# Reshaping a nanobody against a 2Fe-2S ferredoxin

A cysteine, set in a short helix among surface loops, is the most distinctive residue of the site explored here. The target was a 2Fe-2S ferredoxin from Alphaproteobacteria, and the binder was a nanobody.

Target sequence: MLRKIKVTFIINDEEERTVEAPIGLSILEIAHSNDLDLEGACEGSLACATCHVMLEEEFYNKLKKPTEAEEDMLDLAFGLTDTSRLGCQIILTEELDGIKVRLPSATRNIKL

Starting nanobody: EVQLVESGGGLVQAGGSLRLSCVASGIPSLSGYLAWYRQPPGNERDWVATINGENTYYADSVKGRFTVSRDNAKNTLYLQMNSLEPEDTATYYCWDVGGEIWGQGTLVTVSS

The predicted pose of the binder on its target:
């Protein structure tokens, strides 16, 4: 059994959903395994920005800084905030226990 | 289909070094993420290291001693293990986080 931490997803700025998530996996993986509506069209390959999420400043400051590749891809996302990251680039570690992750609105998903 | 094959395990004395390899096929690009886990005899499988893009992440127990890296041209994940201790004795697994596929494992035994 892998070690787990608590991750809280904030959906539509109102609903919170807390799950126990194994360390070593990304936020994108955890969202998908819990049937949350977080897109990830490139499946974490840094070829899209559809896994855009927003964090609380406390946890944002605990993450490794985004790479140039992540920053370049984030520049393509709409609605960036000061705590925006790509969910596929946030790897869960023990120090992130209790992390809160705000999911973007589904209306931002333009596939057609 | 993703296929993962670990190698490089063996018997080594404490203080020694060993380099593990994991050859991956069926992964579209190494811009995704892969991880190393280990299972000590009689214990649960523990997270060791993850590489995602240019970012590397380590469990506290191996930080400073182990280095995860990859060779995109060869679709190969590496784990360089230095300053090995008897507590590092385990079967080491390569893990494709997106595909939830484990390799067969390679046994590392560290003797005093």
């Amino acid at each position: 059994m892998l070690r787990k931490i608590k991750v809280t997803f904030i959906i539509n700025d109102e609903e919170e959903r807390t799950v126990e998530a194994p360390i070593g996996l990304s936020i994108l993986e955890i969202a998908h395994s819990n049937d949350l509506d977080l897109e990830g069209a490139c499946e974490g390959s840094l070829a899209c920005a559809t896994c855009h999420v927003m964090l609380e400043e406390e946890f944002y400051n605990k993450l490794k800084k985004p790479t140039e590749a992540e920053e370049d891809m984030l520049d393509l996302a709409f609605g960036l905030t000061d705590t925006s990251r790509l969910g596929c680039q946030i790897i869960l570690t023990e120090e992130l226990d209790g992390i809160k992750v705000r999911l973007p609105s589904a209306t931002r998903n333009i596939k057609l | 289909e993703v296929q993962l094959v670990e190698s490089g395990g063996g018997l080594v004395q404490a203080g020694g070094s060993l380099r593990l390899s994991c050859v991956a096929s069926g992964i579209p690009s190494l811009s995704g993420y892969l991880a190393w886990y280990r299972q000590p005899p009689g214990n649960e499988r523990d997270w060791v290291a993850t590489i995602n893009g240019e970012n590397t992440y380590y469990a506290d127990s191996v930080k400073g001693r182990f280095t995860v890296s990859r060779d995109n041209a060869k679709n190969t994940l590496y784990l360089q293990m230095n300053s090995l201790e008897p507590e590092d004795t385990a079967t080491y697994y390569c893990w494709d986080v997106g595909g939830e596929i484990w390799g067969q494992g390679t046994l590392v035994t560290v003797s005093s």

All structures and outcomes were computed, not measured. Numbering runs sequentially along each chain, without an antibody scheme. Each candidate was built on the running best and compared with it. The starting nanobody could not be placed reliably on the target, so its residues had no known contacts.

## G to L at position 98

The first candidate gave CDR3 a greasy side chain in place of G98. The substitution was predicted to be harmless but brought no gain. The nanobody's placement stayed uncertain, and the start was kept.

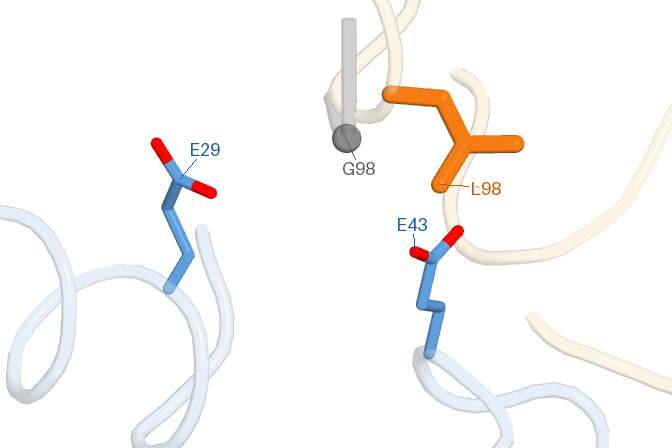
G to L at position 98 with target E29 and E43; in close-ups, old side chains are gray, new ones orange and target residues blue. These views use one predicted model apiece and draw its polar contacts as dashes; the text counts only contacts that most of the models share.

## V to K at position 97, G to Y at position 98

This pair added a positive charge and an aromatic ring to CDR3. The prediction was again neutral. No dependable binding mode emerged, and neither substitution was retained.

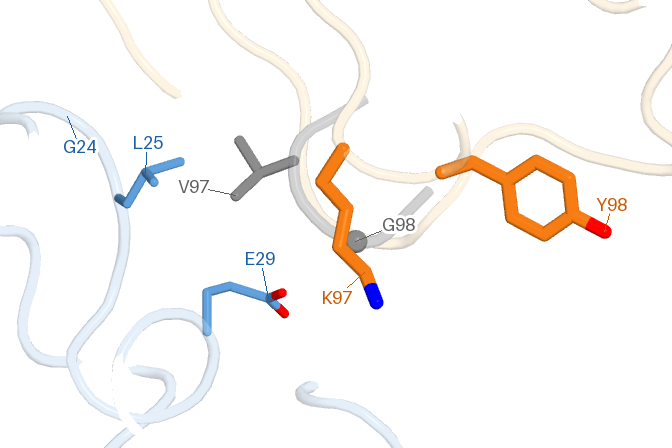
V to K at position 97 and G to Y at position 98, with target G24, L25 and E29.

## N to H at position 52

In CDR2, a polar ring replaced the amide of N52. Predicted binding stayed about level. With the docking still unresolved, the start remained the running best.

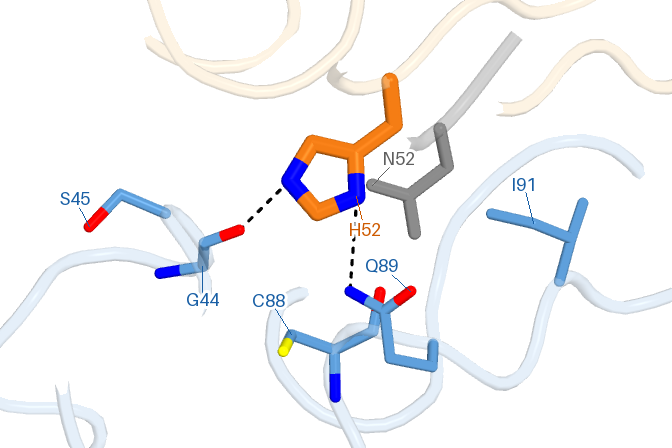
N to H at position 52, with target C88, Q89 and I91.

## N to W at position 52, T to Y at position 56

Two small polar CDR2 residues became large aromatics. Together they were predicted to be harmful and were dropped. There was no trustworthy interface to explain why.

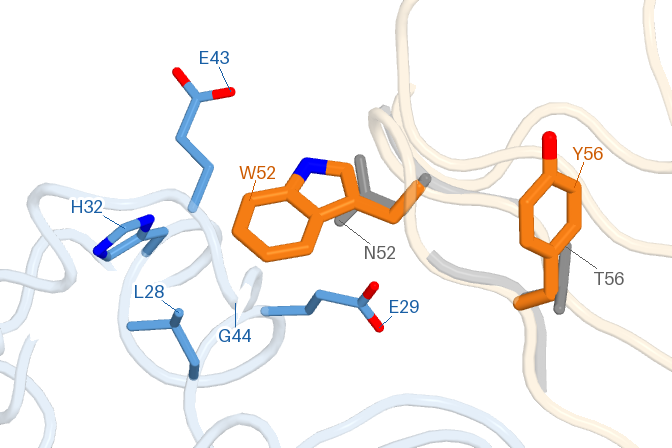
N to W at position 52 and T to Y at position 56, with target E29, H32 and E43.

## E to H at position 54

This substitution removed a negative charge from CDR2. It came out as harmless in the prediction, but left the placement unsettled and was not kept.

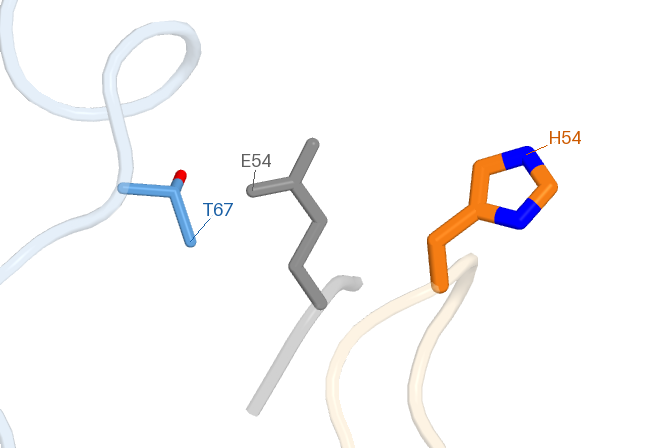
E to H at position 54, with target T67.

## T to N at position 50, G to L at position 98

An amide replaced T50 in CDR2, alongside the CDR3 leucine tried earlier. The predicted effect was harmful, so the start stayed. Since L98 alone had been neutral, suspicion fell on N50 or the combination, though no contacts could confirm it.

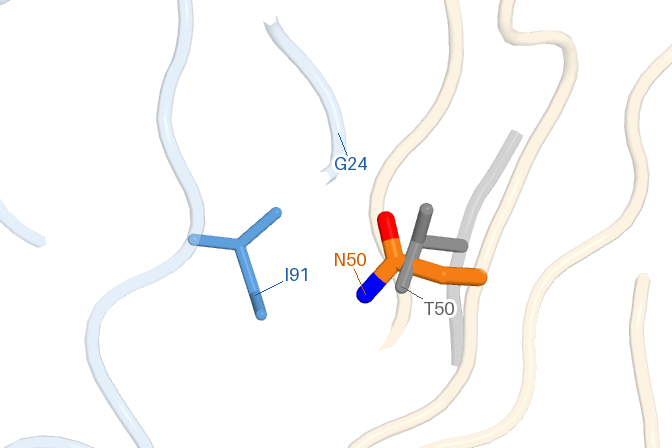
T to N at position 50, with target G24 and I91.

## E to Y at position 54

Here the CDR2 glutamate gave way to tyrosine. Like histidine, it was predicted to make little difference and was set aside. Removing this charge was apparently not enough to settle the nanobody.

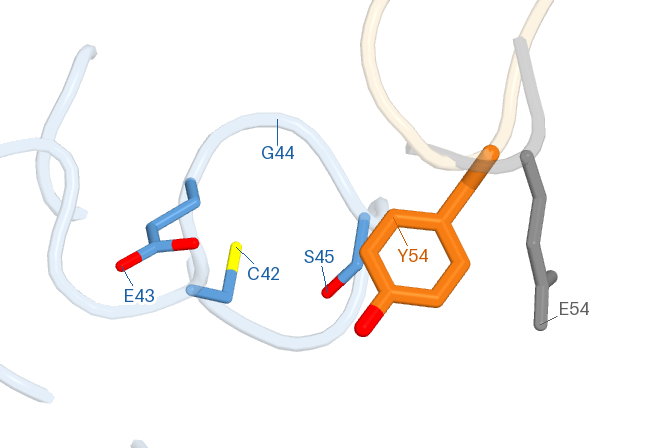
E to Y at position 54, with target C42, E43, G44 and S45.

## Y to F at position 33, V to I at position 97

Y33 in CDR1 lost its hydroxyl, and V97 grew by one carbon. These conservative substitutions were predicted to be harmless. The orientation remained ambiguous, and the running best was unchanged.

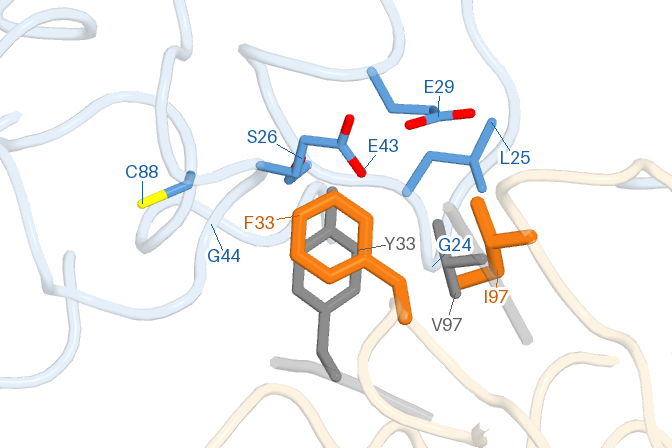
Y to F at position 33 and V to I at position 97, with target G24, L25, S26 and E29.

## Y to R at position 33

The same CDR1 tyrosine became a long, positively charged arginine. This was predicted to be helpful, and the candidate became the running best. The nanobody now had a credible position, with R33 brushing target E29. Attraction between opposite charges may have helped orient it, although the contact was light.

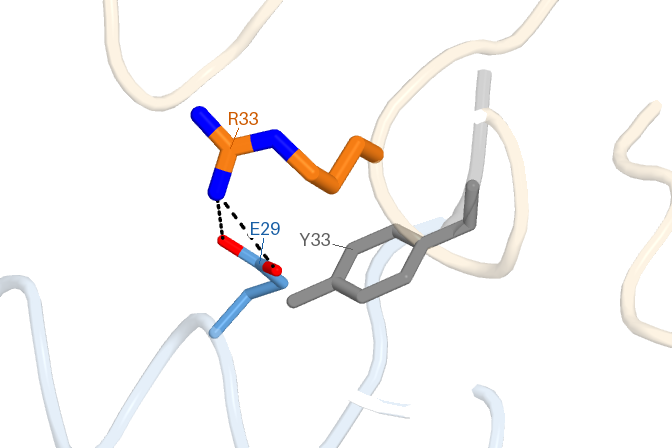
Y to R at position 33, with target E29.

## S to D at position 31, E to I at position 54

Binder S31 had grazed target E43 and G44, while binder E54 had no consistent partner. The pair was predicted to be harmful and was discarded. The placement became uncertain again, perhaps because D31 brought a negative charge near target E43, though I54 may have contributed.

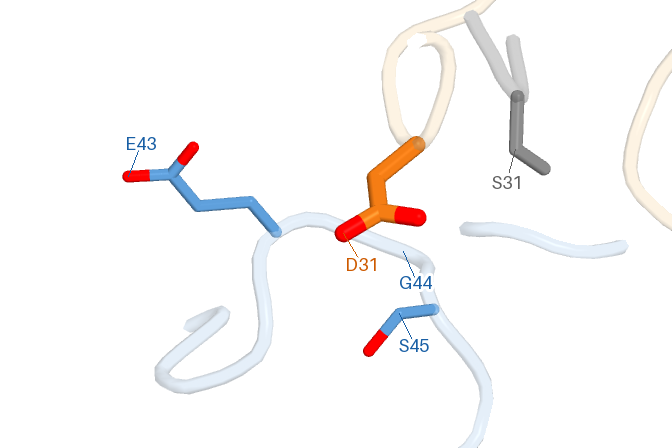
S to D at position 31, with target E43, G44 and S45.

## R to Y at position 33, Y to L at position 57

This candidate undid the arginine near target E29 and shrank Y57, a CDR2 residue resting against target K64 and I91. The prediction was strongly harmful, and the running best stood. No reliable docking survived, plausibly because a favorable charge and a broad packing surface disappeared together.

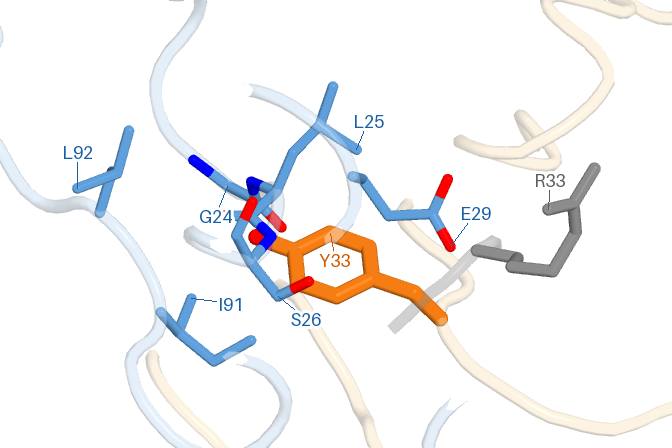
R to Y at position 33, with target S26, E29 and I91.

## G to T at position 32, N to D at position 52

Binder G32 had lightly touched target L25, S26 and E29. Binder N52 had hydrogen-bonded to the backbone of target C88 and leaned on I91. Replacing both was predicted to be very harmful, and the candidate was rejected. The defined binding mode vanished. Aspartate lacks asparagine's hydrogen-bond donor, and threonine may have crowded CDR1, but their effects could not be separated.

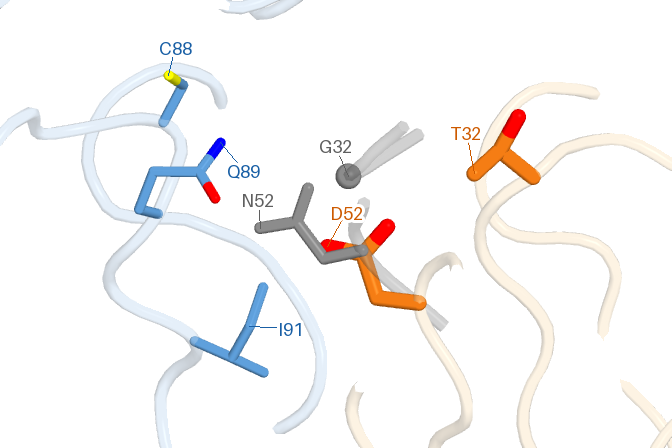
G to T at position 32 and N to D at position 52, with target C88, Q89 and I91.

## P to I at position 28, R to Y at position 33

In CDR1, P28 had just reached target E43, and R33 had just reached target E29. The substitutions were predicted to be harmful and were not adopted. The nanobody lost its clear placement, consistent with arginine's earlier benefit, while the role of I28 stayed unknown.

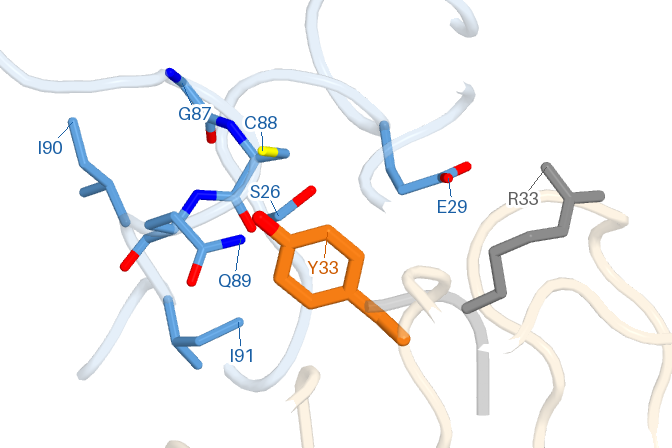
R to Y at position 33, with target S26, E29, C88 and I91.

## S to L at position 31, T to M at position 50

Binder S31 had skimmed target E43 and G44. Binder T50 had hydrogen-bonded to the backbone of target G24 and lain against I91. A large harmful effect was predicted, ruling the pair out. The complex became poorly defined, possibly because larger, greasy side chains did not fit where small hydroxyl-bearing ones had sat.

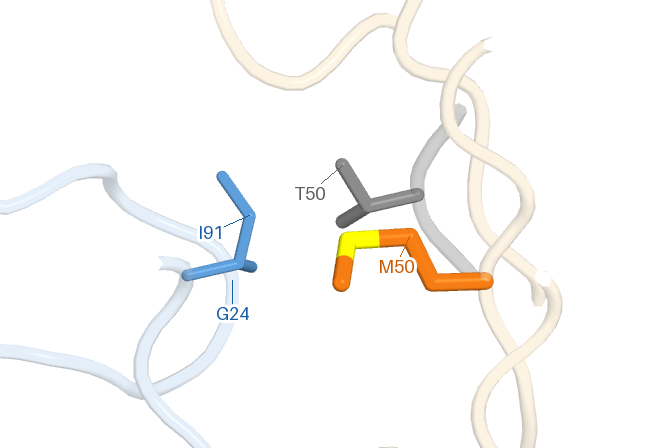
T to M at position 50, with target G24 and I91.

## G to Q at position 32, T to E at position 50

Longer polar residues replaced G32, near target L25, S26 and E29, and T50, against target G24 and I91. This too was predicted to be severely harmful and was abandoned, with no dependable interface left. Every replacement of T50 had fared badly, hinting at limited room, but each had come with another substitution.

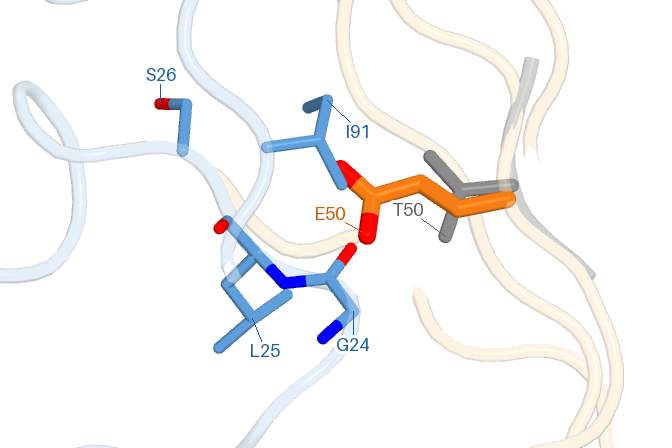
T to E at position 50, with target G24, L25, S26 and I91.

## N to L at position 52, V to A at position 97

Binder N52 had engaged the target's C88 backbone and I91, while binder V97 had nestled against target L25 and E29. The pair was predicted to be helpful and became the running best.

The nanobody shifted. L52 lay against target Q89 and I91, and A97 had no lasting contact. In the framework, E44 met target L2, and D60 gained a backbone hydrogen bond with target E94, despite their like charges. Binder Y37 let go of target L2 and I23, and T50 lost its bond to target G24. Leucine probably suited the greasy I91 surface, but the smaller A97 may also have allowed the shift.

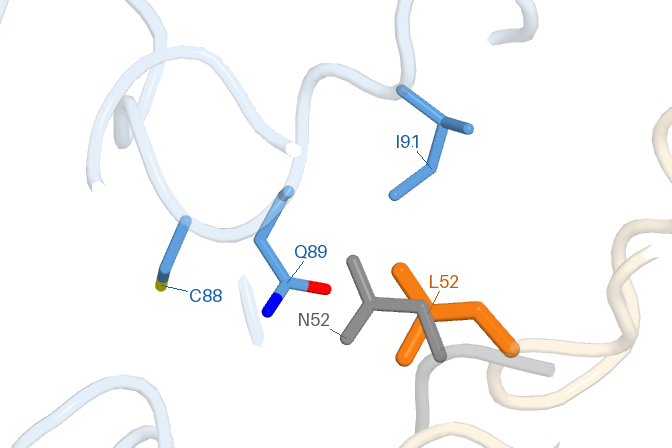
N to L at position 52, with target C88, Q89 and I91.

## G to N at position 32, G to R at position 99

In the shifted complex, neither G32 in CDR1 nor G99 in CDR3 touched the target consistently. Their replacement was predicted to be helpful and was carried forward. Neither new residue found a steady partner, and binder E44 left target L2, so the contacts did not explain the gain.

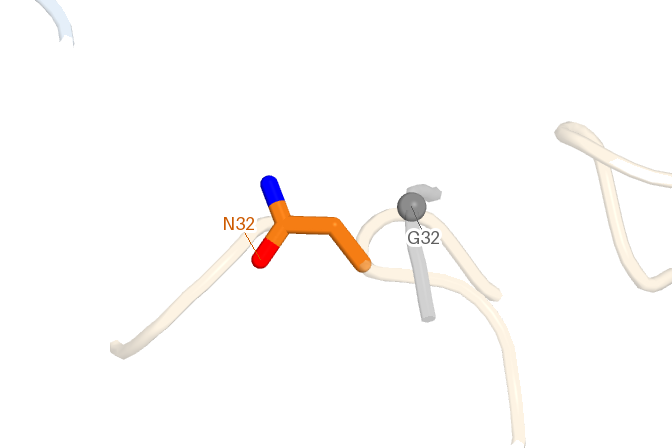
G to N at position 32, with no target residue close enough to draw.

## L to V at position 34, G to Y at position 53

Neither L34 in CDR1 nor G53 in CDR2 had a regular target contact. The prediction was helpful, making this candidate the running best. Y53 settled against target L46, V34 made no stable contact, and R33 stopped packing against target I91. Covering a leucine with an aromatic ring was a plausible source of the gain, though V34 was never tested separately.

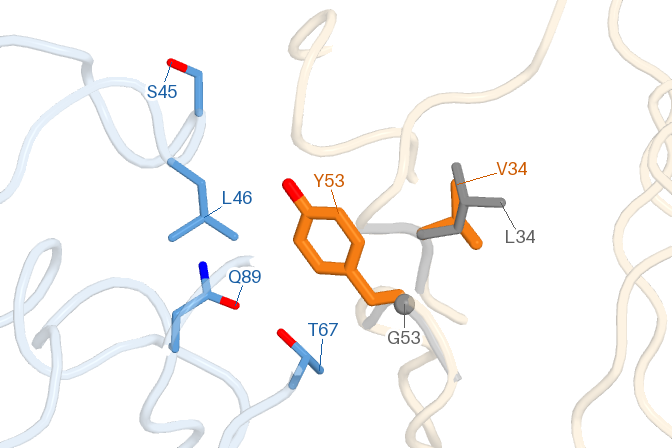
L to V at position 34 and G to Y at position 53, with target S45, L46, T67 and Q89.

## The resulting nanobody

The best design overall carried N32, R33, V34, L52, Y53, A97 and R99. Its interface was modelled with confidence, and it was predicted to bind far better than the start.

Final sequence: EVQLVESGGGLVQAGGSLRLSCVASGIPSLSNRVAWYRQPPGNERDWVATILYENTYYADSVKGRFTVSRDNAKNTLYLQMNSLEPEDTATYYCWDAGREIWGQGTLVTVSS

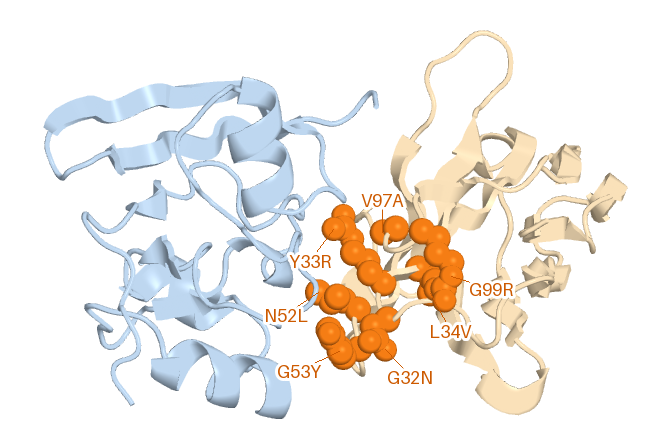
The final complex, with the target pale blue, the binder pale orange and side chains that differ from the start as orange spheres.

## What this target wants

The predictions favored a long, positive side chain at binder position 33. Arginine there was the only substitution that helped on its own, and in the final model it formed a salt bridge with target E29 and a hydrogen bond to the G24 backbone.

They also favored hydrophobic and aromatic packing from CDR2: L52 on target Q89 and I91, Y53 on L46, and Y57 on K64 and I91. Between these, polar binder residues lined a target loop, with E54 against T67, N55 against K64, and T56 forming a backbone hydrogen bond with K64. The framework contributed W47, spread across target I23, G24 and T93, and D60, bonded to target E94 despite the nearby like charge.

The predictions argued against returning position 33 to tyrosine. Less firmly, because the evidence came from paired substitutions, they disfavored replacing S31 or T50, shrinking Y57, and putting aspartate or tryptophan at position 52.